# Antibody substitutions against a Paragonimus UPF0506 domain-containing protein

The target is a UPF0506 domain-containing protein from Paragonimus, possibly a single domain of it.

Target sequence: MMTGCVIFWSVLLLLTVKEARADDCKEVGEICDGTVFNRCCGELRCQRTFTSRGTCRQCIANGYLCGTDSHCCSKNCYFFQCRS

Starting antibody Fv, numbered sequentially along each chain: VH: EVQLVESGGGLVQPGGSLRLSCAASGFTINDHNMVWVRQAPGKGLEWVAFILKEPGATYYADTMKGRFTISRDNSKNTLYLQMNSLRAEDTAVYYCTRDDYETTTFDVWGQGTLVTVSS VL: DIQMTQSPSSLSASVGDRVTITCSASSSVKMVYWYQQKPGKSPKPWIYRTSNLASGVPSRFSGSGSGTDFTLTISSLQPEDFATYYCQHGSPKSITFGQGTKVEIK

Computed backbone of the complex, before any changes:
């Protein structure tokens, strides 16, 4: 069972056993790696290089891996890297 | 002081192979994305291949894919282009160039090496 | 992939003339880059991110544009501006040059 919590009982933790780890998504600054097991919550993007794990950010900083312009803070994805 | 010098060009028959070299000085090639660009006689510039800095993922224009391989030897500070299955349309001056991260331009170019593919 | 088409392919103008070169993309792009190449020489960066002059480029050069249409302008042509000018765009997965515009001095 995901840690939901009956302990605090009244907590809204109704993470059911059928959900595929969506409730374990990574928040800003947490480690991600591009897999479904370590994906960022919501619209956060995994800021990483080709060979490393990264951290979840609202947008990808210059020098990091991208696939589309809109993911970059700069809004410019030039040949797999965010750039100014 | 920053410089790129290409070598290895020459005359080759169709179907043949050549390896081009590009010696860098004044900077470390492993710290930069590196690029091959070619120019057929009297024609415009055409991108050939791109190698990202560490870890060195490589990319090619569609017409070169499967025939050309970009690589580098960091101990020799040298970029390479292995060209196989050469065709007449590969006749060109081949430039190596450095991708400038700050401006997103190719800021340092060698003087080029001529590859002629003809029977 | 995005095609970059320059116009004109060549032009001839007098010293002091205003010269405009256009670069049209087959679909909308955010910015383009310009290179100058003199005969027998390697290209040099000239204008980056549409409108910024590269180091050492005279102020008579300017760049502008958005969407699909971009221009390089020389406000008062000088003899040393004889060259071919290329526009360039880089997408997330490819690098594309225009076919070039050759500028000749009358």

All structures and binding changes described here come from computation, and none has been measured experimentally.

## Heavy F50Y and light K93Y

Heavy Phe50 rests against target Phe79, and light Lys93 against target Phe80. Replacing both with tyrosine is predicted to be damaging. The mutant has no reliable modelled position on the target, so neither tyrosine can be singled out, and the starting antibody remains the working design.

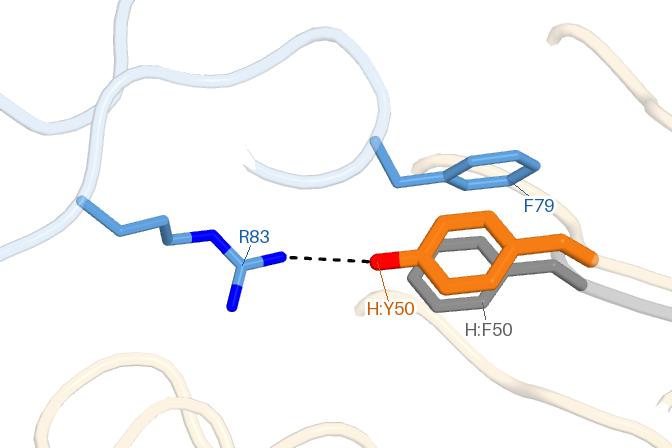
Heavy F50Y near target Phe79 and Arg83, with the old side chain gray, the new one orange and target residues blue. Throughout, dashed lines are the polar contacts of just the one model drawn; only those that persist from model to model count as bonds in the text.

## Heavy P55G and light P92S

Heavy Pro55 contacts target Phe50 and Thr51. Light Pro92 lies against target Cys77 and forms a main-chain hydrogen bond with target Phe80. Computed binding goes down. The placement is uncertain; removing both prolines may loosen the loops, but no contacts confirm this.

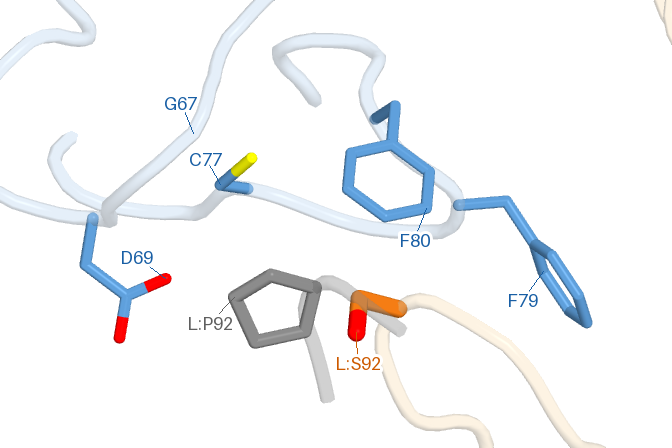
Light P92S with target Gly67, Asp69, Cys77, Phe79 and Phe80.

## Light Y33F and light G90R

Light Tyr33 grazes target Asn76, and light Gly90 is just within reach of target Tyr78. The predicted effect is negative. No dependable complex emerges, leaving the lost hydroxyl and the added bulk and charge as possible causes.

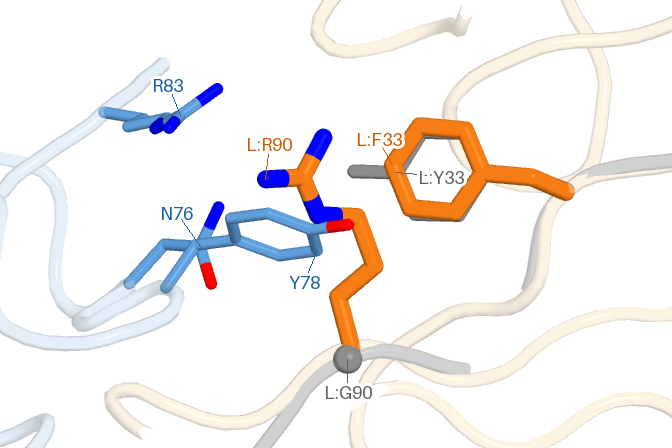
Light G90R and Y33F, laid onto the earlier design's pose, with target Asn76, Tyr78 and Arg83.

## Heavy T104L and light K93I

Heavy Thr104 sits against target Tyr78 and Arg83, while light Lys93 contacts target Phe80. Making both hydrophobic is predicted to be damaging. The binding geometry is unresolved. Both mutants that replace light Lys93 fare poorly, although each carries another substitution.

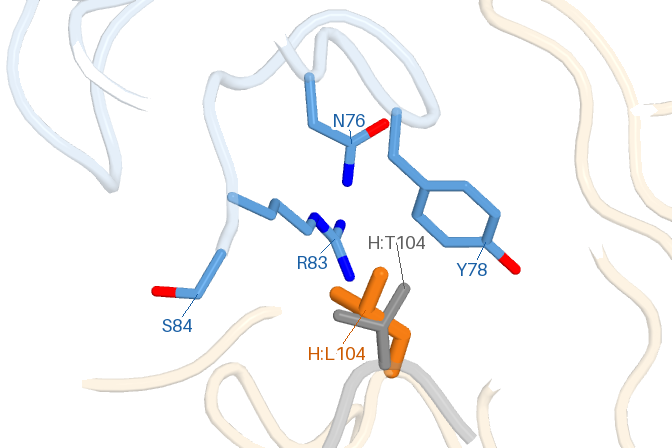
Heavy T104L with target Asn76, Tyr78, Arg83 and Ser84.

## Light P92S and light S94G

Light Pro92 meets target Cys77 and Phe80, and nearby light Ser94 makes marginal contact with target Phe79. This pair lowers computed binding. The mutant cannot be placed with confidence. Extra flexibility in CDR-L3, whose main chain bonds to the target, is one possible reason.

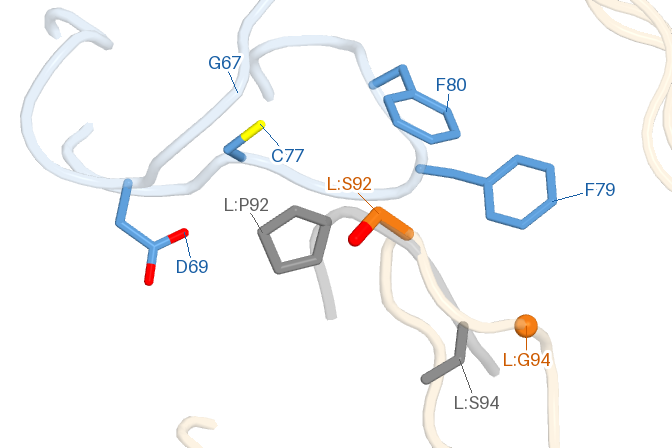
Light P92S and S94G with target Gly67, Asp69, Cys77, Phe79 and Phe80.

## Heavy N33A and heavy D100F

Heavy Asn33 hydrogen-bonds to target Gln81, and heavy Asp100 only brushes target Arg83. The predicted effect is negative. Alanine's side chain cannot hydrogen-bond, and phenylalanine removes a negative charge near the arginine, but the model is too uncertain to establish either explanation.

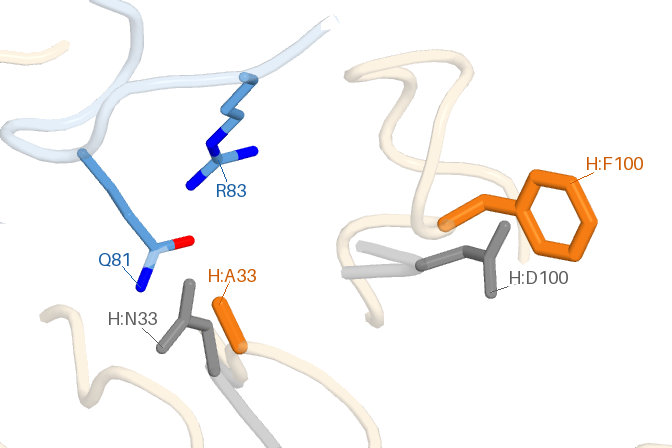
Heavy N33A and D100F with target Gln81 and Arg83.

## Heavy N33S and heavy T105P

Heavy Asn33 is a hydrogen-bond partner of target Gln81, whereas heavy Thr105 has no consistent target contact. The pair is predicted to be advantageous, and this mutant becomes the working design.

Heavy Ser33 keeps the bond to Gln81, and heavy Pro105 lightly touches target Tyr78 and Arg83. The antibody also shifts. Heavy Trp47 and Phe50 now reach target Phe80, and heavy Leu52 reaches target Leu65. In exchange, heavy Pro55 leaves target Thr51, heavy Tyr59 leaves target Phe79, and heavy Tyr101 loses its bond to the target Gly63 backbone. A smaller polar residue and a stiffer CDR-H3 may together allow better hydrophobic packing.

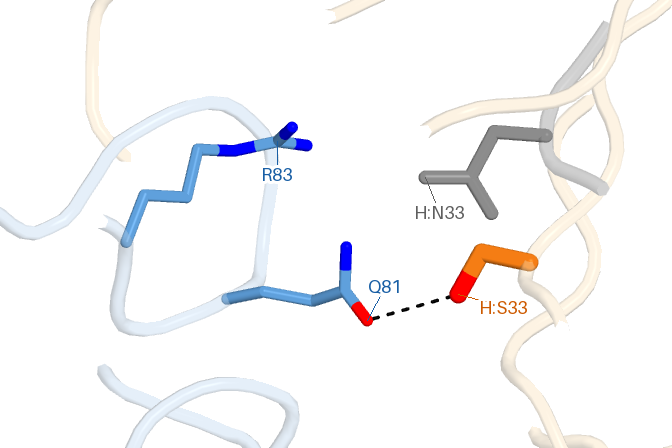
Heavy N33S with target Gln81 and Arg83.

## Light P92S and light S94G on the updated design

Light Pro92 still contacts target Cys77 and bonds to the Phe80 backbone, with light Ser94 at the edge of target Phe79. Computed binding goes down sharply. Again there is no trustworthy placement, suggesting that this CDR-L3 pair is unsuitable in either background.

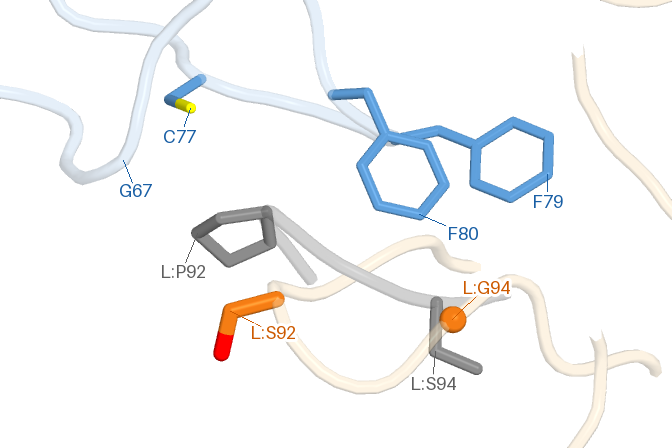
Light P92S and S94G, laid onto the earlier design's pose, with target Gly67, Cys77, Phe79 and Phe80.

## Heavy P55G and light I95V

Heavy Pro55 now lies against target Thr49 and Phe50, and light Ile95 against target Tyr78 and Phe79. The predicted effect is positive, and both substitutions enter the working design.

Light Val95 retains its aromatic neighbours, while the heavy Gly55 backbone hydrogen-bonds to target Thr49. Heavy Glu54 gains contact with Thr49, heavy Ala57 with target Leu65, and the heavy Asp100 backbone bonds to target Arg83. Glycine may let CDR-H2 settle closer. Its contribution is not isolated, however, and its earlier pairing with light P92S shows that it guarantees no predicted gain.

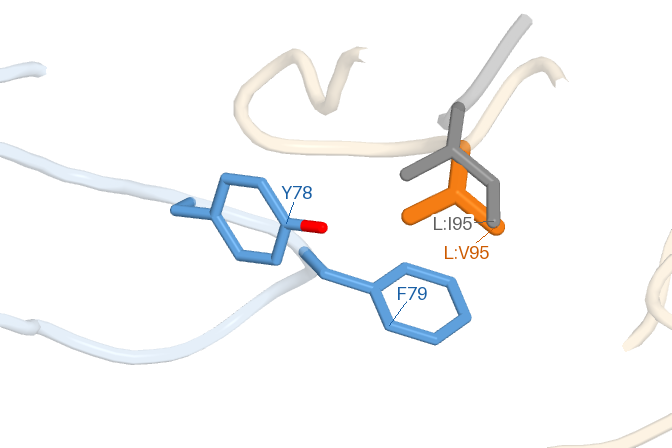
Light I95V with target Tyr78 and Phe79.

## Heavy E54G and light P92S

Heavy Glu54 touches target Thr49, and light Pro92 retains its contacts with target Cys77 and Phe80. These substitutions are predicted to be tolerated, with little change, and are not carried forward.

Light Ser92 preserves the proline's packing and main-chain bond, so proline is not strictly required there. Heavy Gly54 has no lasting contact. Backbone bonds from heavy Gly55, Asp100 and Tyr101 to target Thr49, Arg83 and Ser84, respectively, disappear, while heavy Phe50 gains contact with target Gln81. The contacts do not readily explain why the losses cost so little.

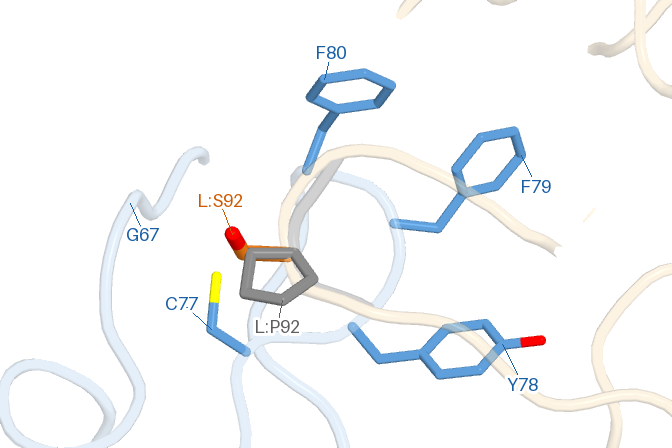
Light P92S with target Gly67, Cys77, Tyr78, Phe79 and Phe80.

## Heavy F50Y and heavy D99S

Heavy Phe50 packs against target Phe79 and Phe80. Heavy Asp99 hydrogen-bonds to target Gln81 and forms a salt bridge with target Arg83. Computed binding goes down.

Heavy Tyr50 keeps the packing and adds a bond to the Phe79 backbone. Heavy Ser99 still bonds to Gln81 but cannot form the salt bridge. Arg83 gains bonds with the heavy Thr103 backbone and light Tyr33, yet also lies near the like charge of light Arg49. Heavy Leu52, Gly55 and Ala57 lose contacts with target Gln81, Thr49 and Leu65, respectively. Poorer charge pairing is a plausible cause, although F50Y appears in both this mutant and an earlier unfavorable one.

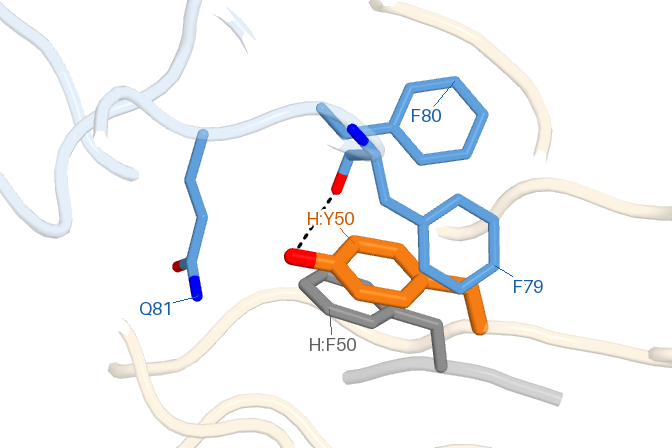
Heavy F50Y with target Phe79, Phe80 and Gln81.

## Heavy V35L and heavy F106D

Heavy Val35 and Phe106 both press against target Phe79. The mutant's predicted effect is negative. Heavy Leu35 maintains its contact, but heavy Asp106 does not. The heavy Gly55 bond to target Thr49, the heavy Ala57 contact with target Leu65 and a light Lys30 bond to target Asn76 are also lost. A carboxylate probably suits the nonpolar surroundings of Phe79 poorly, though the larger leucine may contribute.

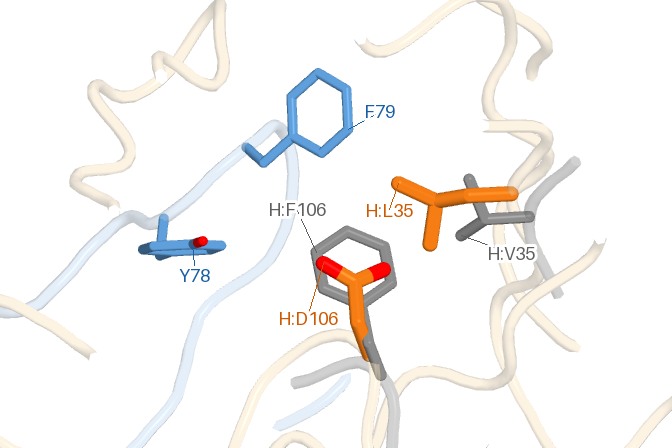
Heavy V35L and F106D with target Tyr78 and Phe79.

## Heavy K53H and light G90Y

Heavy Lys53 lies along target Gly63 and Tyr64, and light Gly90 skims target Tyr78. The pair is predicted to be severely damaging. No credible placement is found. As with the earlier arginine, a large side chain at light position 90 may crowd the site, but histidine could also be responsible.

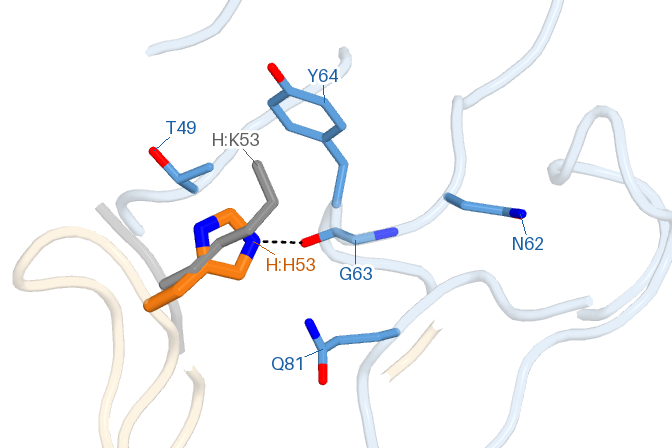
Heavy K53H with target Thr49, Asn62, Gly63, Tyr64 and Gln81.

## Heavy K53R and heavy Y101L

Heavy Lys53 contacts target Gly63 and Tyr64. Heavy Tyr101 rests on target Asn62 and Gly63 and shares a main-chain bond with target Ser84. Computed binding goes up, making this mutant the working design.

Heavy Arg53 keeps the lysine's packing and adds a hydrogen bond to the Gly63 backbone. Heavy Leu101 packs against Gly63 and target Arg83. Bonds from heavy Glu102 to target Asn62 and Ser84, and from light Lys30 to target Asn76, are lost. The guanidinium's reach and the leucine's fit may jointly outweigh these peripheral losses.

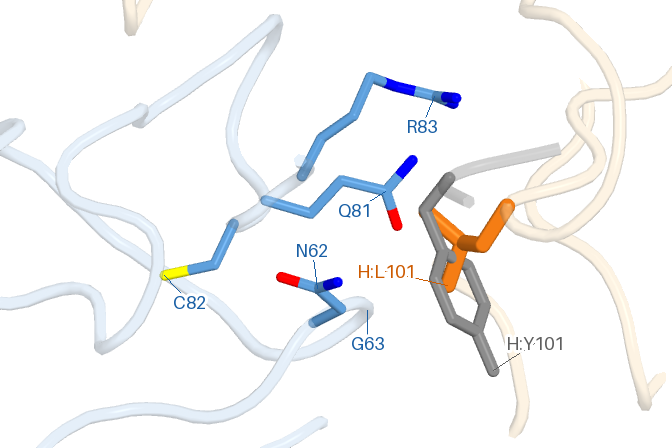
Heavy Y101L with target Asn62, Gly63, Gln81, Cys82 and Arg83.

## Heavy L52R and light P92S

Heavy Leu52 sits among target Thr49, Leu65 and Gln81. Light Pro92 contacts target Gly67 and Cys77 and bonds to the Phe80 backbone. The predicted effect is strongly negative, and the working design stands. The mutant's position is unreliable. Because light Ser92 is tolerated in another pairing, a long charged residue replacing the well-packed leucine is the likelier cause, though this is not isolated.

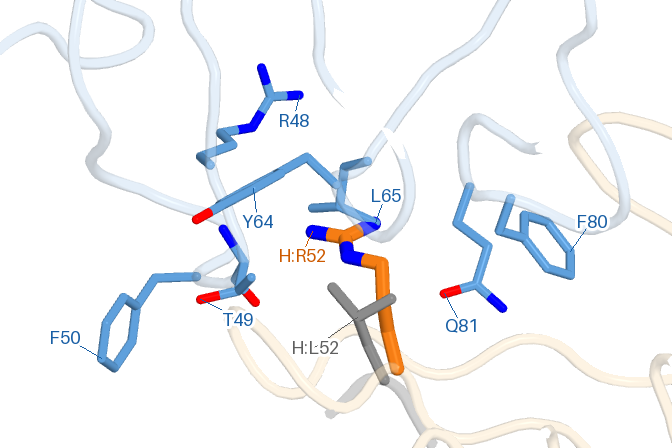
Heavy L52R, laid onto the earlier design's pose, with target Arg48, Thr49, Phe50, Tyr64, Leu65, Phe80 and Gln81.

## Final design and target preferences

The best design carries heavy N33S, K53R, P55G, Y101L and T105P, plus light I95V. Its predicted binding is far better than that of the starting antibody, with moderate confidence in the interface.

Final sequence: VH: EVQLVESGGGLVQPGGSLRLSCAASGFTINDHSMVWVRQAPGKGLEWVAFILREGGATYYADTMKGRFTISRDNSKNTLYLQMNSLRAEDTAVYYCTRDDLETTPFDVWGQGTLVTVSS VL: DIQMTQSPSSLSASVGDRVTITCSASSSVKMVYWYQQKPGKSPKPWIYRTSNLASGVPSRFSGSGSGTDFTLTISSLQPEDFATYYCQHGSPKSVTFGQGTKVEIK

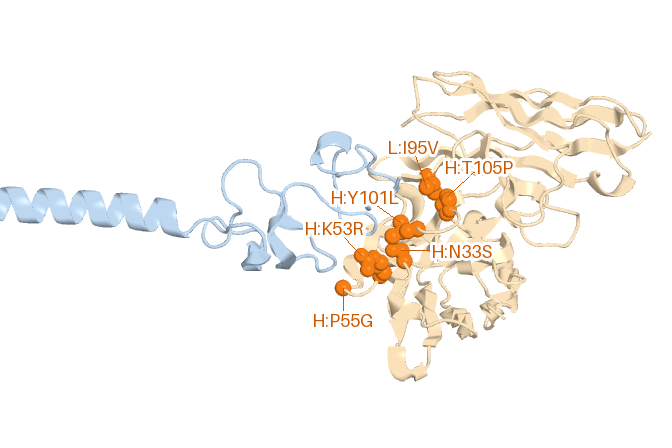
The final complex, with the target pale blue, the antibody pale orange and side chains that differ from the start as orange spheres.

The predictions favor a hydrophobic cradle for target Tyr78, Phe79 and Phe80, built from heavy Val35, Trp47, Phe50, Tyr59, Pro105 and Phe106 with light Tyr33 and Val95. Light Ser91 and Pro92 add main-chain bonds, light Gln88 bonds to Tyr78, and light Lys93 lies against Phe80.

Around this core, they favor a small polar residue at heavy 33 for target Gln81, an acid at heavy 99 for target Arg83, and leucine at heavy 101 beside that arginine. Light Lys30 pairs with target Asp69. In CDR-H2, the preferred combination is leucine at heavy 52 against target Leu65, arginine at 53 for the target Gly63 backbone, and glycine at 55 beside target Thr49.

The predictions argue against charge at heavy 52 or 106, loss of the heavy 99 acid, tyrosine at heavy 50, bulk at light 90, replacement of light Lys93, and loosening light 92 and 94 together. Because every mutant changes two positions, these preferences remain inferences from paired substitutions.